Changing a nanobody against Endonuclease III

The starting design was a nanobody of 121 residues with no well-defined place on its target, Endonuclease III from Xanthobacteraceae. All structures and binding effects here were predicted from modelled interfaces, and none was measured.

Target sequence: MVTKRAQEICAVLVRLAAPDLSPKQLFDAVRQEFPDATRKEIVRAAFLAVITTADADCNKARKLQSFALAERPVAGTEI

Starting nanobody: EVQLVESGGGLVQAGGFLRLSCELRGSTFSNYITAWFRQAPGKEREFVAGMTSLGDTFEFVKGRFTISRDNAKSTVYLQMSSLKPEDTAIYFCARYEFRSGGSGSSDRLYWGRGTQVTVSS

Predicted starting complex, target first:
Amino acid sequence: MVTKRAQEICAVLVRLAAPDLSPKQLFDAVRQEFPDATRKEIVRAAFLAVITTADADCNKARKLQSFALAERPVAGTEI
Amino acid sequence: EVQLVESGGGLVQAGGFLRLSCELRGSTFSNYITAWFRQAPGKEREFVAGMTSLGDTFEFVKGRFTISRDNAKSTVYLQMSSLKPEDTAIYFCARYEFRSGGSGSSDRLYWGRGTQVTVSS
Repeated sequence: MVTKRAQEICAVLVRLAAPDLSPKQLFDAVRQEFPDATRKEIVRAAFLAVITTADADCNKARKLQSFALAERPVAGTEI
Repeated sequence: EVQLVESGGGLVQAGGFLRLSCELRGSTFSNYITAWFRQAPGKEREFVAGMTSLGDTFEFVKGRFTISRDNAKSTVYLQMSSLKPEDTAIYFCARYEFRSGGSGSSDRLYWGRGTQVTVSS
């Protein structure tokens, strides 16, 4: 079962991702709505968002994938 | 032609286990996401698990479903354990390829035909 929290973060990412928003700006915008979300949690939701937007908006899917890779935790590091 | 071929579905009693396979044929692109979705009758398609080409995994049925891969066989697996009747669904493999060229218009999304999993009580 997909959790309600993961779906909510995914929906926010799909709504906010835009060509003029940097990865940091997008991350901060998500943290404003989910102040206790970890970087790992947000990145996982971003990969879910890639898959869910791929057919409808391939440019947004690429933006979300780039965001997820830019924000992915280095091994052994988490927020 | 790119194909995703699912197998491993079937009828199983509650508490049992199954391993689903998704074999990729025809593509060698290196930047992708592979995912499992499921769809029960009358319900929306639901994300179950995913894996990036870098090996990061995302599993939404925590503690019961695990995604893995065997690159030599070009195959991604979904190991399902402690199965419940609510897990009954058609399970689809999907692959999204992020192709070079800079624009998302060259990216490709592929779906398998699905494999039925039925969990009886």

Residues are numbered sequentially along each chain, without an antibody numbering scheme. Every change was made in the binder, and each mutant was built on and compared with the incumbent, the best design up to that point.

The G104A mutant showed essentially unchanged predicted binding. It added a methyl group to a flexible position in CDR3, the third binding loop, but the nanobody still had no reliable placement. The starting design remained the incumbent.

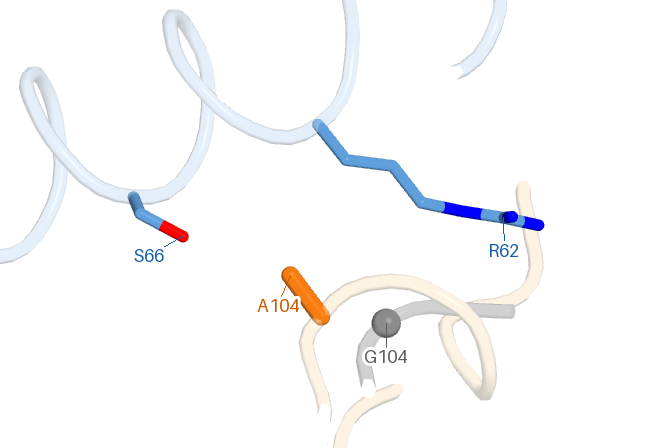
G104A near target Arg62 and Ser66, with the old binder laid onto the new pose, the old side chain gray, the new one orange and target residues blue. Only one of the repeated predictions is pictured each time, with dashes for its possible hydrogen bonds; the text follows the consensus of the predictions, so the two can differ.

Against the target, D56E+F58D was predicted to perform worse than the incumbent. These CDR2 changes lengthened an acidic side chain and replaced an aromatic ring with another acid. Neither design docked convincingly, so no contact explained the decline, and the pair was dropped.

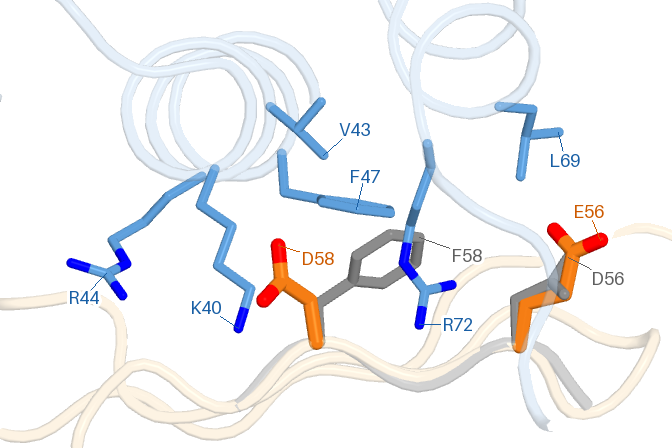
D56E+F58D near target Arg44, Phe47 and Arg72, with the old binder laid onto the new pose.

For F98P, computed binding was about the same as the incumbent's. Trading a CDR3 ring for proline, which restricts the backbone, left the placement unresolved.

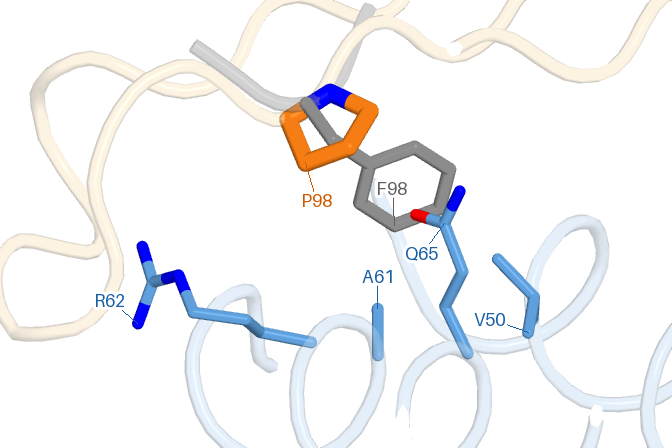
F98P with target Val50, Ala61, Arg62 and Gln65.

The predicted consequence of F98G was preserved binding, again without a settled interface. Neither a stiffer nor a looser backbone helped here, and Phe98 stayed.

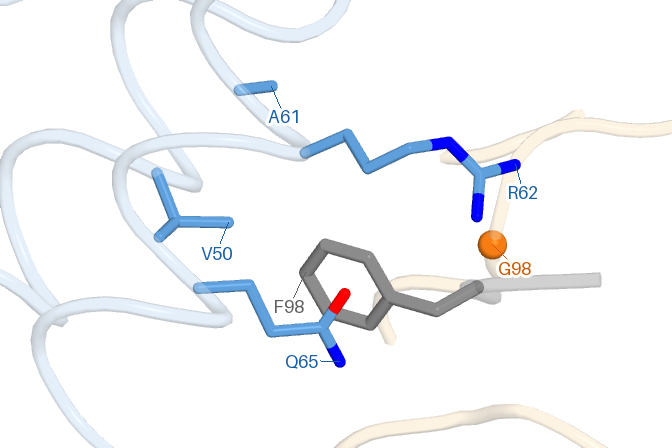
F98G with target Val50, Ala61, Arg62 and Gln65.

The F58P mutant showed little difference in modelled binding. Proline in place of this CDR2 ring gave no dependable contacts and was not kept.

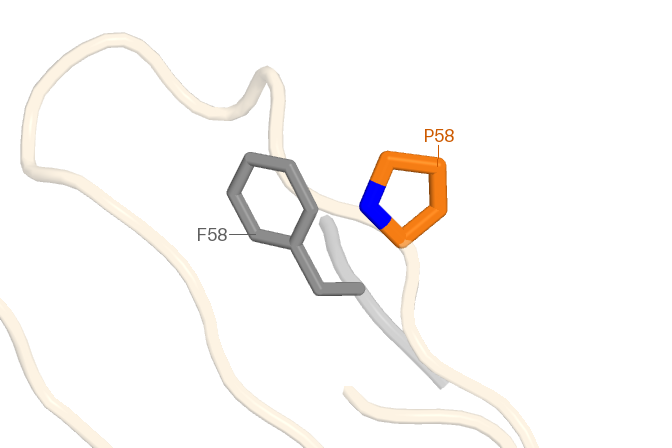
F58P, with the old binder laid onto the new pose and no target residue close enough to draw.

G102T was predicted to perform on a par with the incumbent. A small polar side chain in the glycine-rich stretch of CDR3 left the nanobody without a clear site.

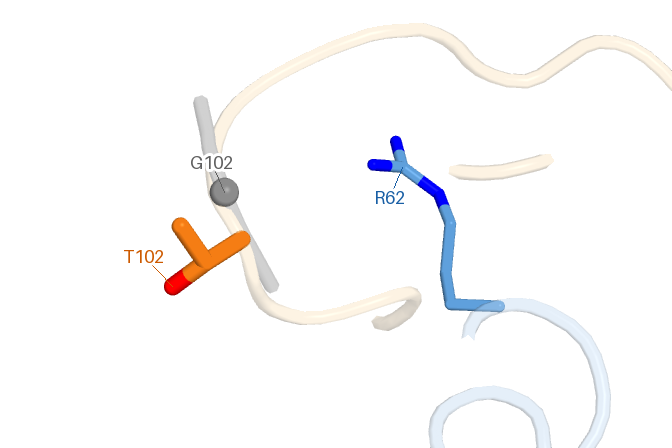
G102T with target Arg62.

Computed binding for G102L was likewise about level. A larger, hydrophobic side chain did not settle the placement either, so Gly102 stayed. Such ties said little about which residues an established interface would need.

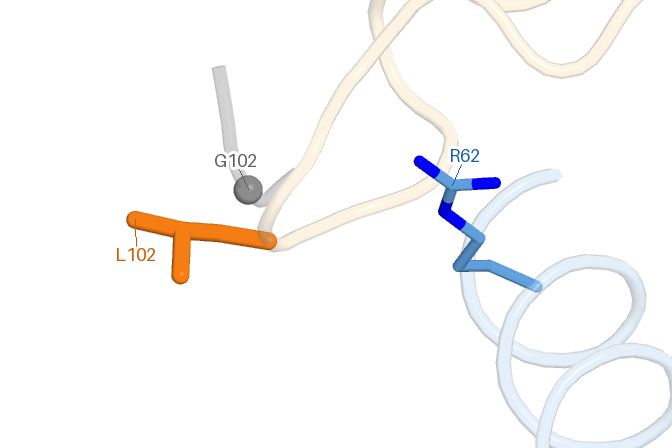
G102L with target Arg62.

The predicted consequence of Y96R+G104I was strengthened binding, and a defined interface appeared. In CDR3, Arg96 hydrogen-bonded to the backbone of target Val50, Thr53 and Ala54 and lay against Val50 and Ala61. Ile104 rested on target Cys58, Asn59 and Arg62.

Arginine plausibly suited this spot, where a target helix gives way to a loop, because its tip can donate hydrogen bonds to several exposed carbonyls while its stem covers nonpolar surface. Isoleucine offered bulk that glycine lacked. The changes came together, so neither earned sole credit, and this mutant became the incumbent.

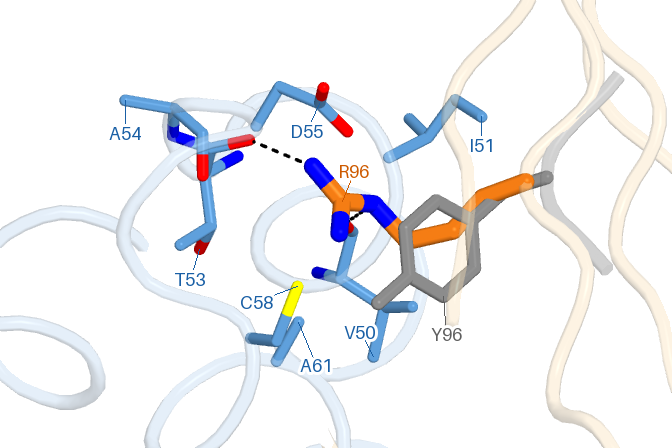
Y96R with target Val50, Ile51, Thr53, Ala54, Asp55 and Ala61.

The N31M+R99N mutant showed reduced predicted binding and lost the defined placement. Asn31 in CDR1 had hydrogen-bonded to target Gln65, and the backbone of Arg99 in CDR3 to target Arg62. Methionine cannot replace an amide's hydrogen bonding, which may have mattered, but the two effects could not be separated. The pair was dropped.

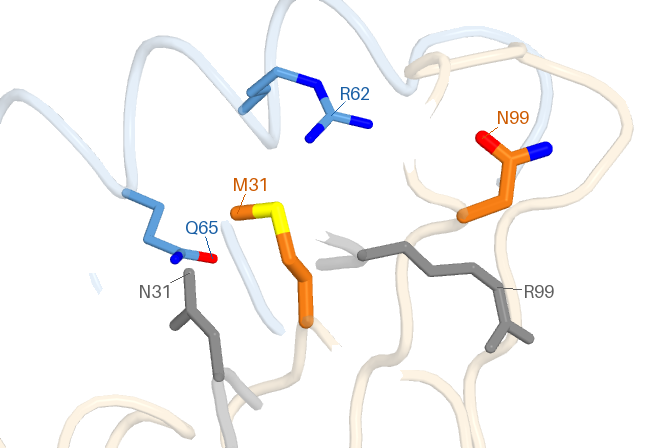
N31M+R99N with target Arg62 and Gln65.

R99Y+G101S was predicted to perform worse than the incumbent. Tyr99 kept the backbone hydrogen bond to target Arg62, and CDR3 position 101 made no lasting contact as either glycine or serine. These contacts did not account for the decline, and the incumbent stood.

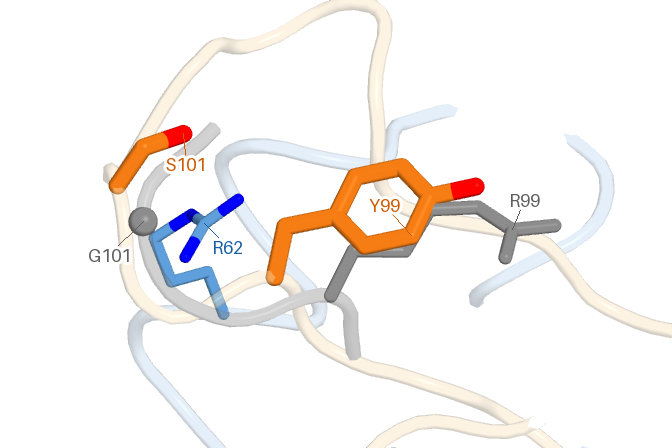
R99Y+G101S with target Arg62.

For D56S, computed binding was far weaker, and the placement became uncertain. Asp56 in CDR2 had lain against target Arg72 and formed a salt bridge with it. Serine is shorter and uncharged, so this single change suggested that the charge pair helped hold that incumbent in place. Asp56 was retained.

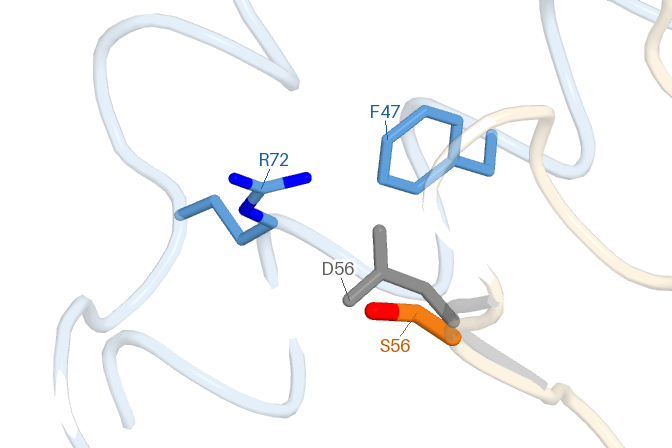
D56S near target Phe47 and Arg72, with the mutant laid onto the earlier design's pose.

The predicted consequence of T57P+R99Y was greatly strengthened binding. Position 57 in CDR2 made no persistent contact before or after, and Tyr99 simply kept the backbone bond to target Arg62. The differences lay elsewhere. Binder Phe47 gained a backbone-to-backbone hydrogen bond with target Met1, and binder Val48 settled against the same residue. Binder Ser53 replaced Asn31 as the partner of target Gln65, while Asp56 stopped resting against target Arg72.

Proline may have stiffened CDR2 in a useful shape. R99Y had also appeared in a losing pair, which hinted at a role for Pro57, but neither change was tested alone. Both passed into the new incumbent.

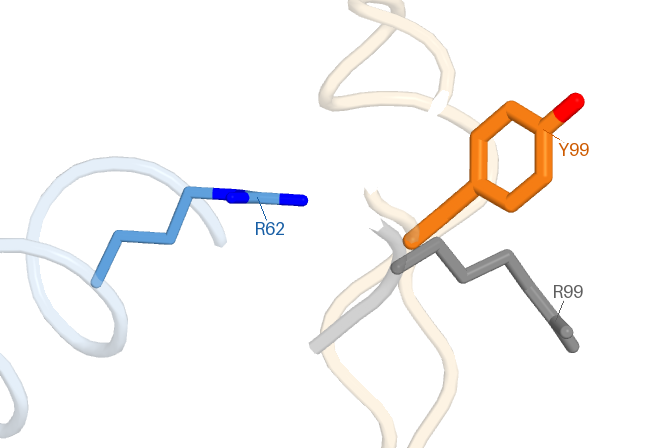
R99Y with target Arg62.

The T52Y+R96P mutant showed sharply reduced predicted binding and sat differently on the target. Tyr52 in CDR2 still touched target Phe47, as threonine had, but Pro96 held none of arginine's contacts. Proline has neither the reach nor the hydrogen-bond donors for that site, a likely cause of the loss, although the bulkier Tyr52 may have contributed. New bonds from the CDR3 backbone to target Gln65 did not compensate, and the mutant was discarded.

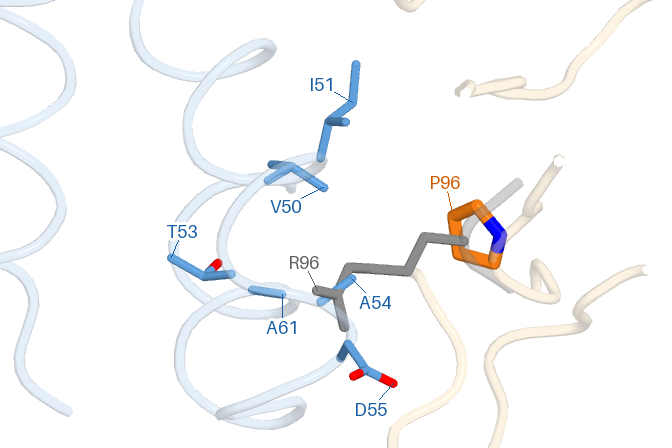
R96P with target Val50, Thr53, Ala54, Asp55 and Ala61.

F58L+I104Y was predicted to perform far worse than the incumbent. Leu58 still met target Phe47, while Tyr104 kept isoleucine's contact with target Cys58 but lost Asn59. The nanobody shifted, and its framework residues Arg38, Glu46 and Phe47 lost contacts with target Met1. Either the smaller side chain at 58 or the larger one at 104 could have upset the fit, and neither was kept.

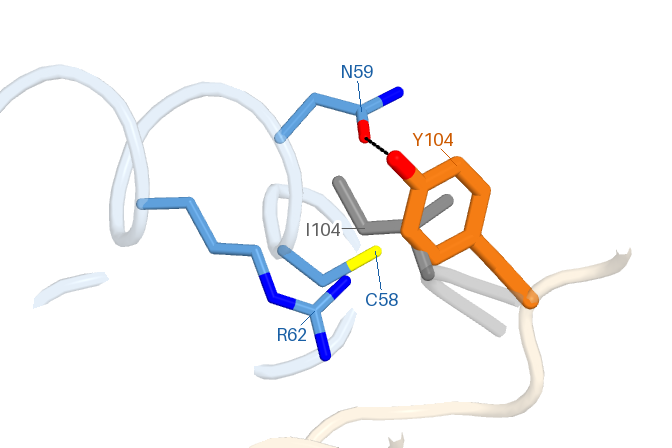
I104Y with target Cys58, Asn59 and Arg62.

For R96Y+D107S, computed binding was far weaker, with no reliable placement left. The changes removed Arg96's hydrogen bonds to the target backbone, along with the salt bridge from CDR3 Asp107 to target Arg62 and its contact with Cys58. Tyrosine at 96 again coincided with an undefined interface, consistent with a need for arginine, though losing the acid could also have been costly. The incumbent stood.

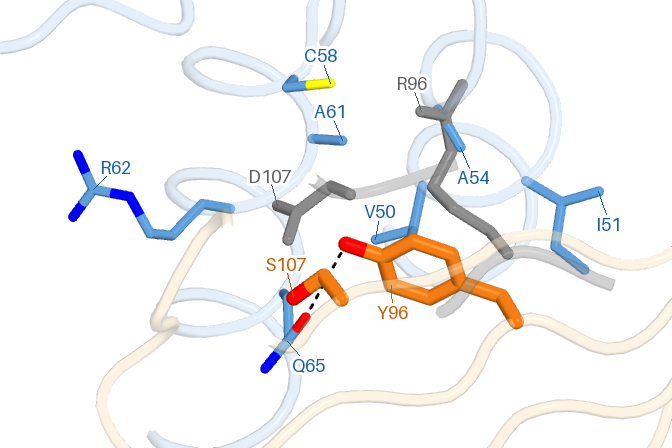
R96Y+D107S with target Val50, Ala54, Cys58, Ala61 and Arg62.

The predicted consequence of L109A was greatly weakened binding. At this CDR3 position, alanine kept the backbone hydrogen bond to target Asp55 but lost leucine's side-chain contact with it. Binder Phe37 also left target Thr52, and the hydrogen bonds to target Met1 disappeared, despite a new salt bridge from Arg96 to Asp55. Leucine's bulk probably helped seat the wider interface, and it was retained.

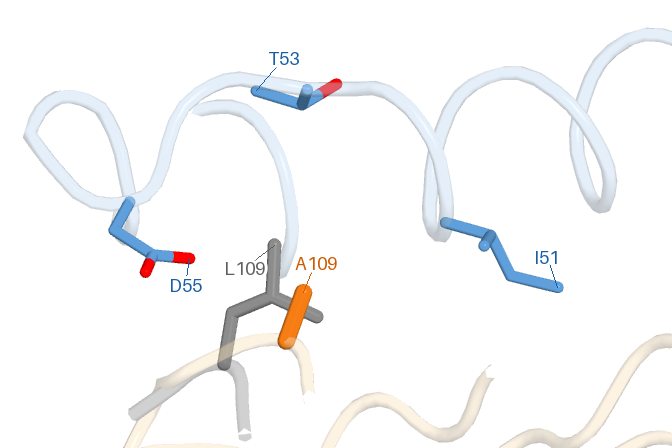
L109A with target Ile51, Thr53 and Asp55.

The F98L+I104M mutant showed reduced predicted binding. Phe98 had spanned target Val50, Ala61, Arg62 and Gln65, whereas leucine reached only Val50 and Gln65. Met104 touched target Arg62 instead of Cys58 and Asn59. With an interface now in place, the broad ring and the branched isoleucine seemed to cover this surface better, though their shares were unknown. Both stayed.

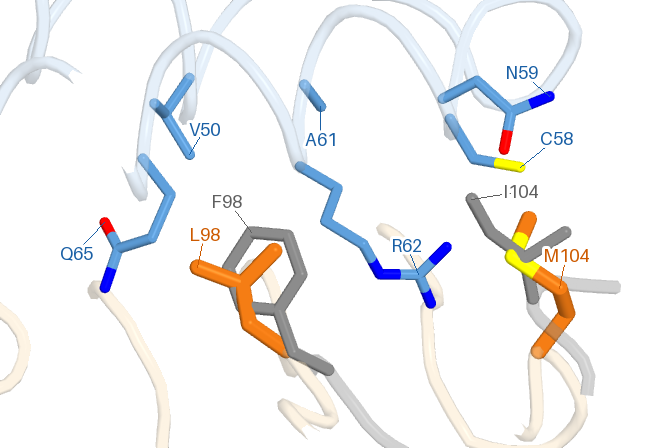
F98L+I104M with target Val50, Cys58, Asn59, Ala61, Arg62 and Gln65.

R95K was predicted to perform better than the incumbent. Both arginine and lysine at this CDR3 position only grazed target Ile51, so the gain was probably indirect. Binder Ile33 and Leu109 came to rest on Ile51, and Arg96 formed a salt bridge with target Asp55. In exchange, Arg96 lost its bond to target Ala54, and Asp107 and Leu109 stopped lying against target Cys58 and Asp55, respectively.

The slimmer lysine may have let its neighbors settle around Ile51. The new salt bridge and the Ile33 contact had also appeared in losing mutants, so they were no guarantee of improvement. This change was kept.

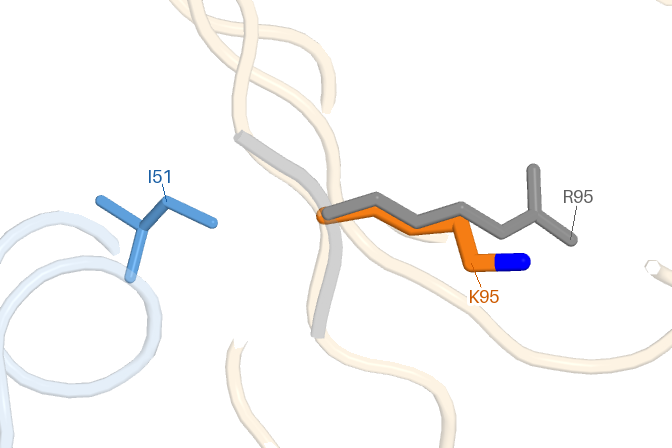
R95K with target Ile51.

The best design overall carried T57P+R95K+Y96R+R99Y+G104I. It had a confidently modelled interface and far better predicted binding than the start.

Final nanobody: EVQLVESGGGLVQAGGFLRLSCELRGSTFSNYITAWFRQAPGKEREFVAGMTSLGDPFEFVKGRFTISRDNAKSTVYLQMSSLKPEDTAIYFCAKREFYSGGSISSDRLYWGRGTQVTVSS

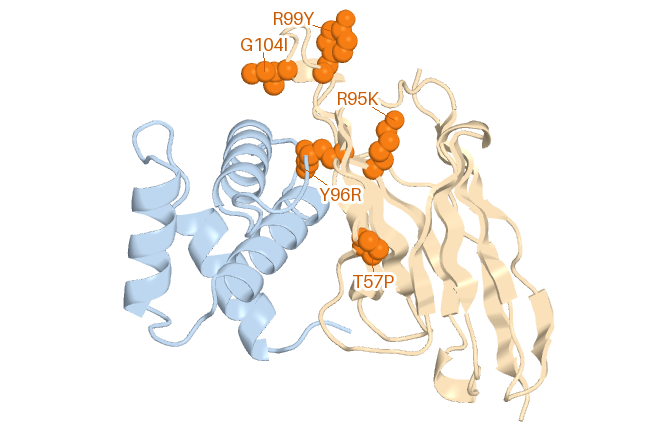
The whole final complex, with the target pale blue, the binder pale orange and side chains that differ from the start as orange spheres.

The predictions favored a binder that covered the target's helical patch of Phe47, Leu48, Val50 and Ile51 with nonpolar side chains. Binder Ile33, Phe37, Phe47, Phe58 and Leu109 did much of this, and Phe98 extended the cover to target Ala61, Arg62 and Gln65. Framework residues Glu46, Phe47, Val48 and Phe60 held the target's N-terminal end, although changes at those positions were never tested.

Around that patch, the predictions favored matched polar groups: arginine at binder 96 for the target backbone at Val50 and Thr53 and for Asp55, Arg108 also for Asp55, and aspartate at 107 for target Arg62. They also favored isoleucine at 104 against target Cys58, lysine at 95, and Pro57 together with Tyr99. The clearest changes to avoid, each tested alone, were shrinking Leu109 to alanine and, in an earlier incumbent, replacing Asp56 with serine. Paired changes also argued against giving up Arg96, Ile104 or the rings at 58 and 98.